# Designing an antibody Fv against a PemK/MazF toxin

The target is an archaeal PemK/MazF family toxin from a type II toxin-antitoxin system.

Target sequence: MKINYKPNGGGPAKRNPPKQWEVWLADAPFGAEGKKRCPVLVGKRGGMSYAVYEIIPSSLRGGQDVVITDLLRCGLEKPSAVRVRSSASIEMNAFVQKMGDLDQADISKCISAMR

Starting Fv, with the heavy chain (HC) and light chain (LC) each numbered sequentially: VH: EVQLVESGGGLVQPGGSLRLSCAASGFKIRFYNINWVRQAPGKGLEWVGEIGPVSQRGTTHYAESVKGRFTISRDDSKNSLYLQMNSLKTEDTAVYYCARLMLSYYWSGDESYLKDPWGQGTTVTVSS VL: DIVMTQTPLSLSVTPGQPASISCKSSQSVQPTKTVTVLNWVLQKPGQSPQRLIYEVSNRDSGVPDRFSGSGSGTDFTLKISRVEAEDVGVYYCMQGYDGYTFGQGTKLEIK

Computed backbone of the complex, before any changes:
Amino acid sequence: MKINYKPNGGGPAKRNPPKQWEVWLADAPFGAEGKKRCPVLVGKRGGMSYAVYEIIPSSLRGGQDVVITDLLRCGLEKPSAVRVRSSASIEMNAFVQKMGDLDQADISKCISAMR
Amino acid sequence: EVQLVESGGGLVQPGGSLRLSCAASGFKIRFYNINWVRQAPGKGLEWVGEIGPVSQRGTTHYAESVKGRFTISRDDSKNSLYLQMNSLKTEDTAVYYCARLMLSYYWSGDESYLKDPWGQGTTVTVSS
Amino acid sequence: DIVMTQTPLSLSVTPGQPASISCKSSQSVQPTKTVTVLNWVLQKPGQSPQRLIYEVSNRDSGVPDRFSGSGSGTDFTLKISRVEAEDVGVYYCMQGYDGYTFGQGTKLEIK
């Protein structure tokens, strides 16, 4: 018996490495006092590490943050935005589990906002 | 507040069928893994199966003891999931719980992501 | 499947005294240094199960600090520093690393 999605899985699930534009639960340094476990958007891989972007509640967004329109595809229940100007570099073992994928329309908005 | 409420339990003969329901409130099931767990009289807890969120295509997984006989499904418009039990055996006699079993994570002030709600259970008795 | 083995299966404790429950898994449930998929669940008499401790050592909201969890790899422990009458019930460890598996349960009673 295999689970395609393990709510608490970190180890064997990491044999499917994160891909750009996926939404993952990860331990990332977006907390005021260091790492916190939160949803992130996966960016480009650089060697053994990945760029990730903070996903925040829409109520906290600023003008450069990109509202996610297809929350269901991302596995996000609450109104959310990508903070495209808030990135960090994390290693593969900081990814906890895949939540979903960013829709193509939202990807296009993120690409535009990153330029 | 998050809640799960099971229903549909009853008495059934071996080889029969029964469908259990689990209604959720306070959260939307389409975003979560929801599980069925059972407890035979005087025994411990046994995981039965799960259904994943829509973002993971609602994939189901089952314990070997029920594979091929039990099917988990859901109706997201009713915020409910179902356990269809076929070819029932006396060893399927148990209280059946639905539960949201999830990894705790931080989401800016929303403590609902820290909970694993369980329903009150519904009793299935399989006997001649 | 990952087998979870609890000891003891039954525990009778004088009020105010400590209690300790061991849980051993047949394989590691610690896939990374920051994630250990081991929870403790309490089922009080006549009630549904409810989570007590998540990820080895984190108490759920409303759980008294006399409860503590510890361990790593395959060996985990739940301790109650001073058992109270309200603590009676069956304690299960649960892994969520590969499927879900519960220990056999430990019934805690008051002497």

All structures and binding effects here are computed rather than measured, and they may be mistaken.

## The heavy-chain loops and their light-chain neighbours

The HC S55Q mutant binds better than the starting design, our parent: agree or disagree? Disagree; it is predicted to bind far worse. In CDR-H2, HC S55 hydrogen-bonds to the backbone of target M99. The mutant cannot be placed reliably on the target, so its contacts are unknown. Glutamine may simply be too long for a backbone bond made at serine's reach.

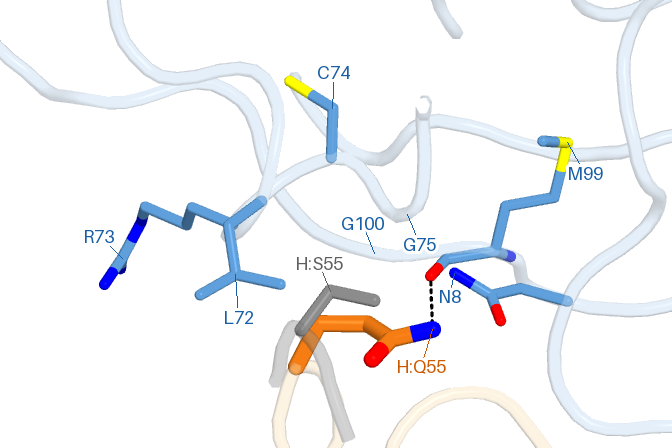
HC S55Q near target R73, M99 and G100, with the old side chain gray, the new one orange and target residues blue. Here and below, any dashes link polar atoms that lie close in one sampled model; only those that persist from model to model count as bonds in the text.

What is HC L103F likely to do to binding? Very little, according to the prediction. Neither leucine nor phenylalanine holds a lasting contact from this CDR-H3 position, although the pose shifts. The larger ring seems to find nothing to grip, and the parent keeps leucine.

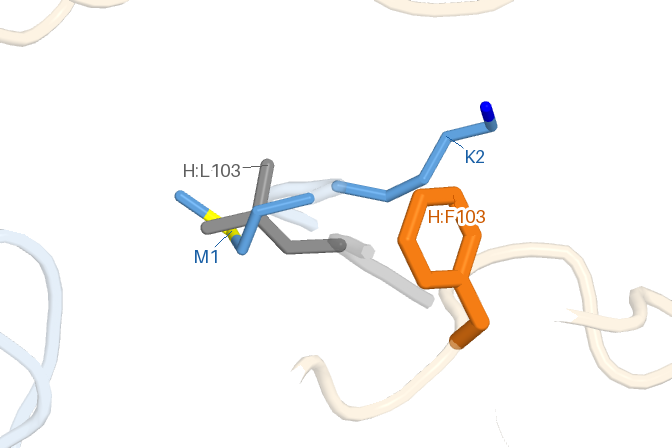
HC L103F with target M1 and K2, the old binder overlaid on the new pose.

Do HC K28T, HC V54P and LC V37L together leave binding intact? No, predicted binding is severely impaired. In the parent, HC K28 in CDR-H1 makes a backbone hydrogen bond to target E77, HC V54 in CDR-H2 rests against target L72, and LC V37 in CDR-L1 has no stable contact. The mutant yields no trustworthy pose. Proline could distort CDR-H2, but the three effects cannot be separated.

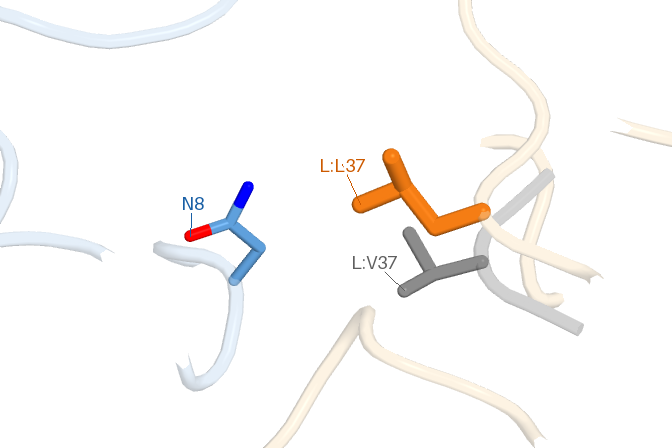
LC V37L with target N8.

Is the mutant with HC P53L and LC Y100G a better binder than the parent? No, it is predicted to be much worse. Neither original residue, in CDR-H2 and CDR-L3 respectively, steadily touches the target, and the mutant's placement is uncertain, so contacts do not explain the loss. Removing a proline and adding a glycine can each loosen a loop, which may matter here.

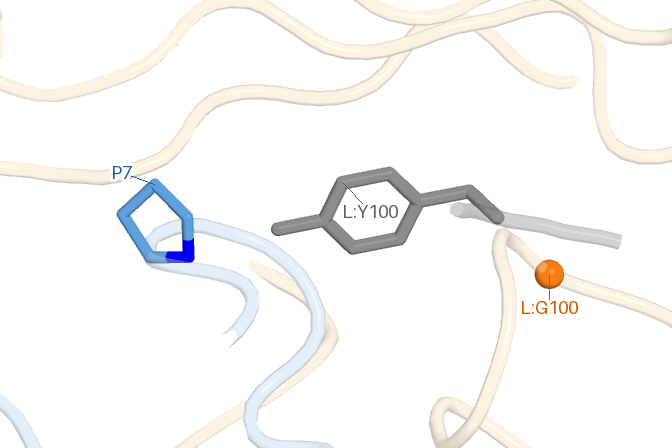
LC Y100G with target P7.

## Around the target's glycine-rich loop and V96

How is LC P31L likely to affect binding? It is predicted to enhance it. The CDR-L1 proline has no lasting contact, whereas leucine grazes target P12 and V96. The pose shifts, and neighbouring LC T32 settles against target N93. Leucine suits those two nonpolar residues, but its touch is so light that freeing the backbone from proline may count as much. This mutant becomes the parent.

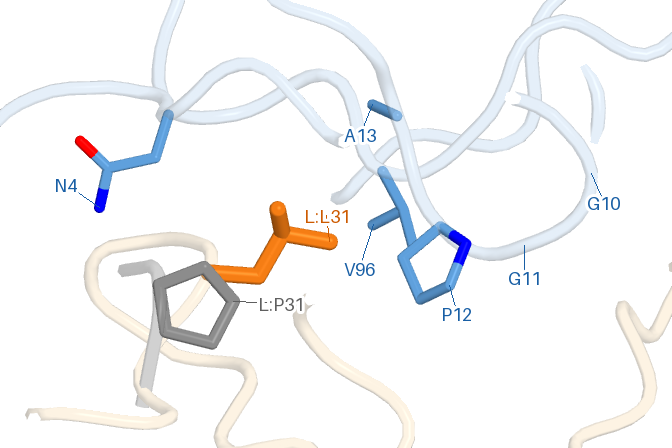
LC P31L near target G11, P12, A13 and V96.

Does binding survive HC Y32H, HC E50W and LC K33S together? Yes, and the prediction is that it improves. In CDR-H1, HC Y32 leans on and hydrogen-bonds to target E77, which histidine only brushes. In CDR-H2, HC E50 scarcely reaches target N8, while tryptophan bonds to the backbone of target G10 and lies against G11. LC position 33 skims target N93 either way.

In the shifted pose, HC H61 meets target P12, LC Y100 meets target G10, and LC G96 forms a backbone-to-backbone hydrogen bond with that same glycine. Glycines leave their backbone accessible, so engaging this loop plausibly helps, though no single edit can take the credit. All three pass into the parent.

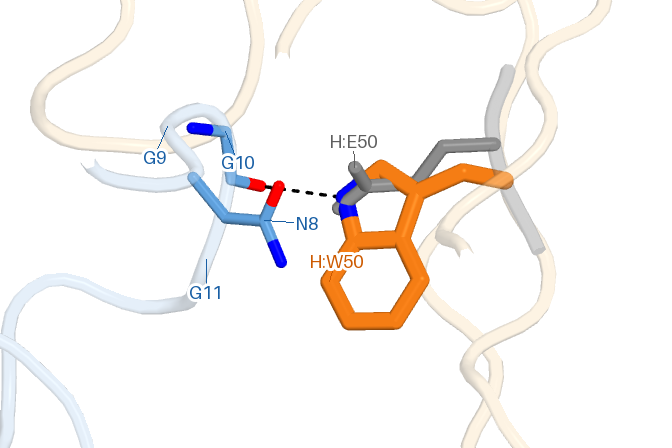
HC E50W beside target N8, G9, G10 and G11.

Adding HC S104F makes a better binder: agree or disagree? Disagree; predicted binding is about equal. The CDR-H3 serine lightly touches target K6, N8 and Q97, while phenylalanine presses against target L25, V96 and Q97. As the pose moves, HC Y106 gains target L25 and M99. However, HC H61 loses target P12, HC W107 loses target K78, and LC G96 loses its bond to target G10. Gains and losses appear to cancel, and the edit is not kept.

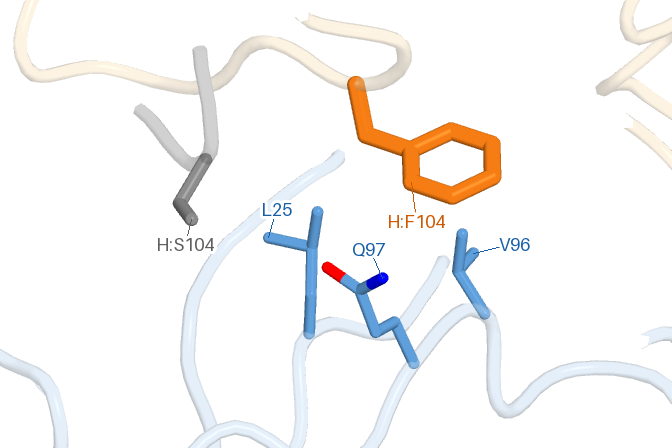
HC S104F with target L25, V96 and Q97, the old binder overlaid on the new pose.

What are HC W50E and LC G96I likely to do to binding? They are expected to strengthen it. The restored glutamate still hydrogen-bonds to the backbone of target G10, without tryptophan's contact with G11. Isoleucine in CDR-L3 gives up glycine's backbone bond to target G10 and just reaches P12.

The pose shifts again: HC H61 moves from target P12 to G9 and G10, and HC L103 now sits against target P12. LC T32 loses target V96, and LC T34 loses its hydrogen bond to target D27. The glycine-rich loop may fit better this way, and tryptophan is evidently not required to hold it. Both edits carry forward.

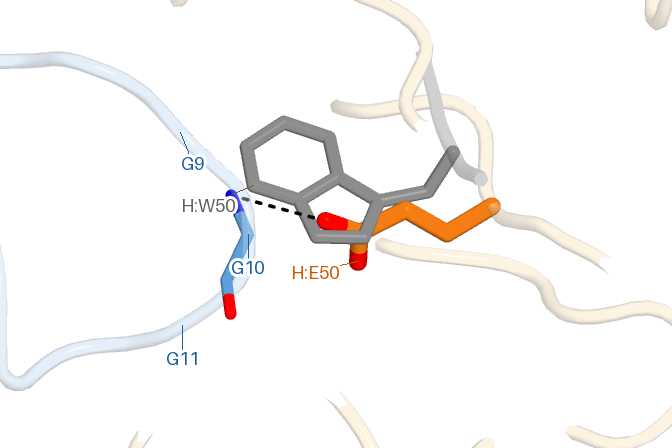
HC W50E beside target G9, G10 and G11.

## Around target P57 and M99

Do HC Y105L, HC S108F and LC S33Y leave binding intact? No, they weaken predicted binding. In CDR-H3, HC Y105 covers target L25, R37 and P39, while leucine misses P39. Phenylalanine at HC 108 adds target I56 to serine's contact with P57. At LC 33, serine's hydrogen bond to target N93 gives way to a backbone bond and packing with the same residue. HC D110 also gains packing against target K78.

Added contacts therefore need not mean a better design. Losing the tyrosine ring or crowding CDR-H3 could be responsible, but neither is isolated. The parent stays.

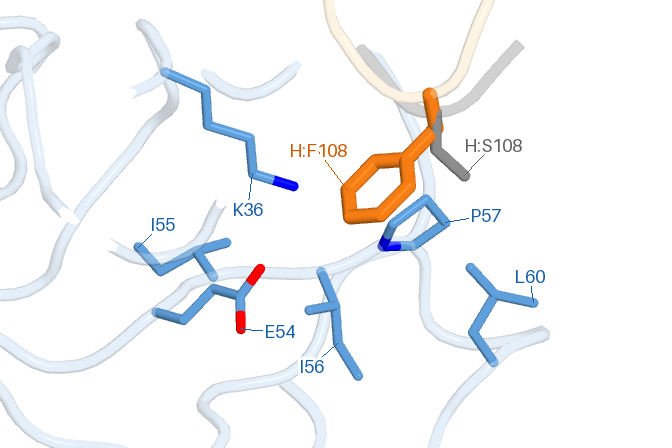
HC S108F near target I55, I56, P57 and L60.

Does the HC Q56L mutant bind better than the parent? No, the two are predicted to be about level. The CDR-H2 glutamine only grazes target K98 and M99, whereas leucine nestles against both. HC E50 gains a bond to the backbone of target G11, HC S55 meets target R73, and HC D110 leans on target K78. The contacts do not explain why no benefit follows, and glutamine remains.

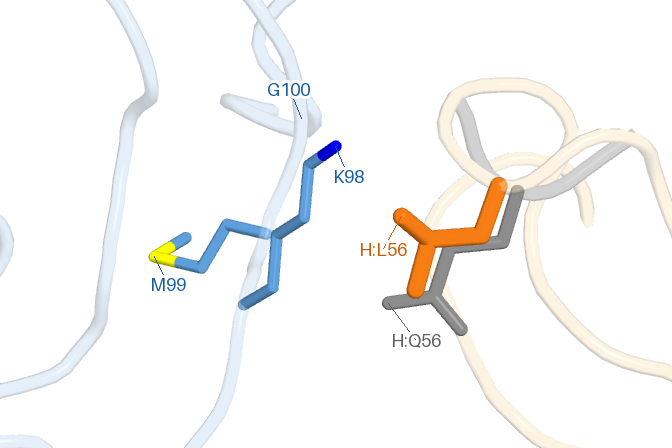
HC Q56L beside target K98, M99 and G100.

## The target's L72 to K78 patch

What should we expect from HC F31M with HC D110W? A large drop in predicted binding. In CDR-H1, methionine touches the same target residues as phenylalanine: L72, G75, L76 and E77. In CDR-H3, tryptophan replaces aspartate's salt bridge to target K78 with uncharged packing.

Elsewhere, HC K28 loses its bond to target E77, HC L103 loses target Q97, and HC Y105 loses target P39. HC S55 gains target R73, and LC T34 regains its bond to target D27. The lost charge pair is a tempting explanation, but this mutant cannot assign blame. Neither edit is kept.

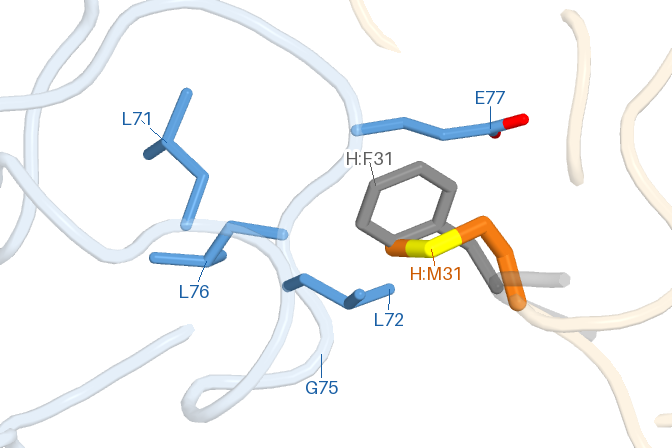
HC F31M in the double mutant, with target L72, G75, L76 and E77.

Does HC F31M alone leave binding intact? No, predicted binding again falls sharply. Methionine still reaches target L72, G75, L76 and E77. Yet HC S108 loses target P57, HC Y113 loses target K78, and LC L31 loses target R15, while LC T32 and T34 recover target V96 and D27 respectively.

A flat, rigid ring may seat this patch in a way that a flexible chain cannot. Since this edit suffices for a large loss, the cost of HC D110W remains unknown. The parent keeps phenylalanine.

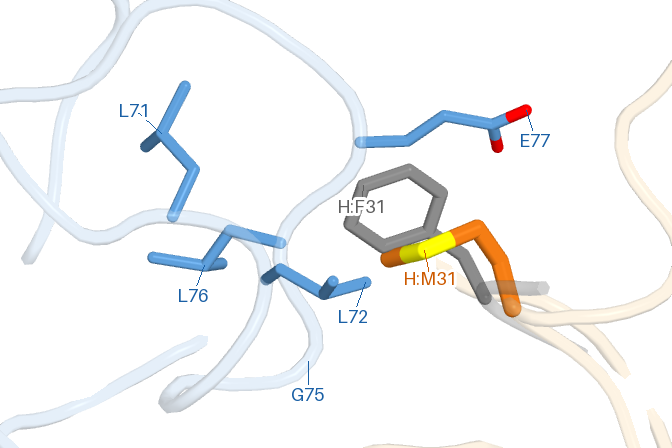
HC F31M alone, with target L71, L72, G75, L76 and E77.

## Along CDR-H3

The HC S108G mutant binds better than the parent: agree or disagree? Agree; it is predicted to bind better. Serine rests on target P57, which glycine hardly touches. Next door, however, HC W107 gains a hydrogen bond to the backbone of target I55, and farther off LC Y97 meets target Y5. Glycine may give the loop the room or flexibility to seat its tryptophan better. The edit joins the parent.

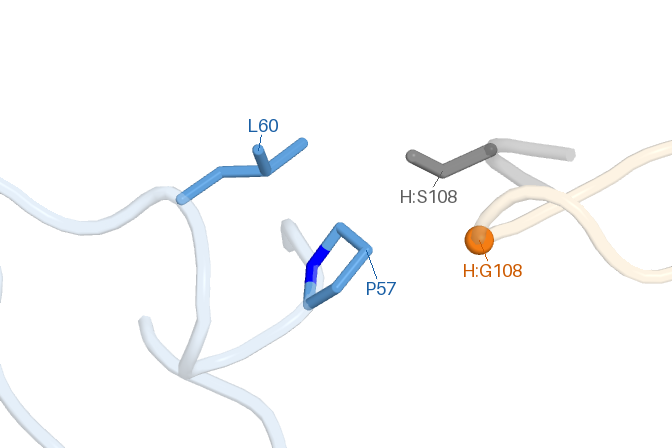
HC S108G near target P57 and L60.

What are HC L103I, HC S104Y and HC Y113H likely to do to binding? They are predicted to diminish it. Isoleucine keeps leucine's contacts with target P12 and V96 but trades Q97 for R37. Tyrosine at HC 104 merely preserves serine's backbone bond to target R37. HC Y113 hydrogen-bonds to target E77 and lies against K78, and histidine holds neither.

HC W107 loses its bond to target I55 while gaining contact with S80, and LC Y97 loses target Y5. LC T32 and T34 recover target V96 and D27. Histidine's shorter reach is a plausible cause, though untested alone. The parent is unchanged.

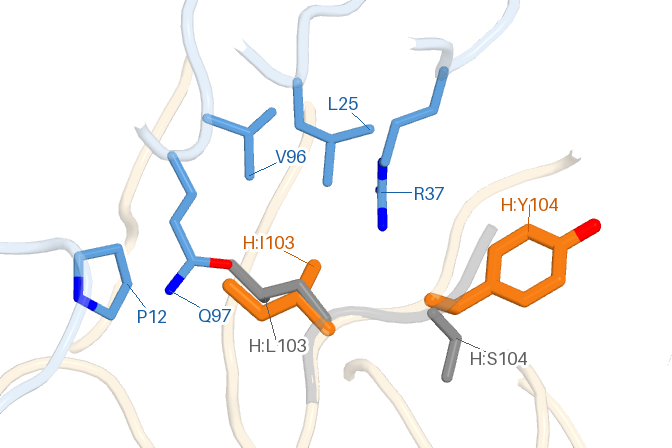
HC L103I and HC S104Y with target P12, L25, R37, V96 and Q97.

## The whole interface

The best design is the HC S108G mutant, which also differs from the start by HC Y32H, LC P31L, LC K33S and LC G96I. It is predicted to bind far better than the start, with a confidently modelled interface.

Its sequence: VH: EVQLVESGGGLVQPGGSLRLSCAASGFKIRFHNINWVRQAPGKGLEWVGEIGPVSQRGTTHYAESVKGRFTISRDDSKNSLYLQMNSLKTEDTAVYYCARLMLSYYWGGDESYLKDPWGQGTTVTVSS VL: DIVMTQTPLSLSVTPGQPASISCKSSQSVQLTSTVTVLNWVLQKPGQSPQRLIYEVSNRDSGVPDRFSGSGSGTDFTLKISRVEAEDVGVYYCMQIYDGYTFGQGTKLEIK

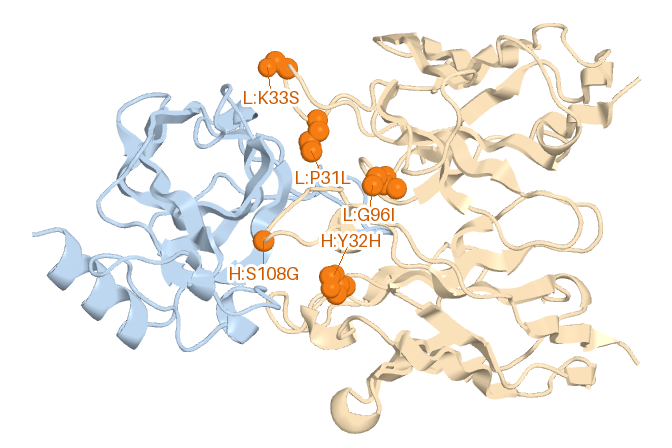
The final complex, with the target pale blue, the binder pale orange and side chains that differ from the start as orange spheres.

On the target's L72 to K78 patch, the predictions favor an aromatic ring at HC 31. Polar partners accompany it in the best design: HC K28, H32 and Y113 hydrogen-bond to target E77, and HC D110 pairs with target K78. A second acidic residue, LC E55, pairs with target R37.

In CDR-H3, the favored arrangement has large aromatics, HC Y105 over target L25, R37 and P39 and HC W107 along target I55 to P57, with glycine at HC 108. The predictions also favor a short serine at HC 55 for the backbone of target M99. Leucines at LC 31 and HC 103 cover target P12 and V96, while HC H61 and the backbones of LC Y97 and G99 hold the glycine-rich loop. Many of these roles rest on modelled contacts rather than single edits.

The predictions argue against methionine at HC 31 and glutamine at HC 55, and more tentatively against adding or removing proline in CDR-H2 or shrinking HC Y105 or Y113. Extra hydrophobic contact at HC 56 or 104 brings no predicted gain by itself.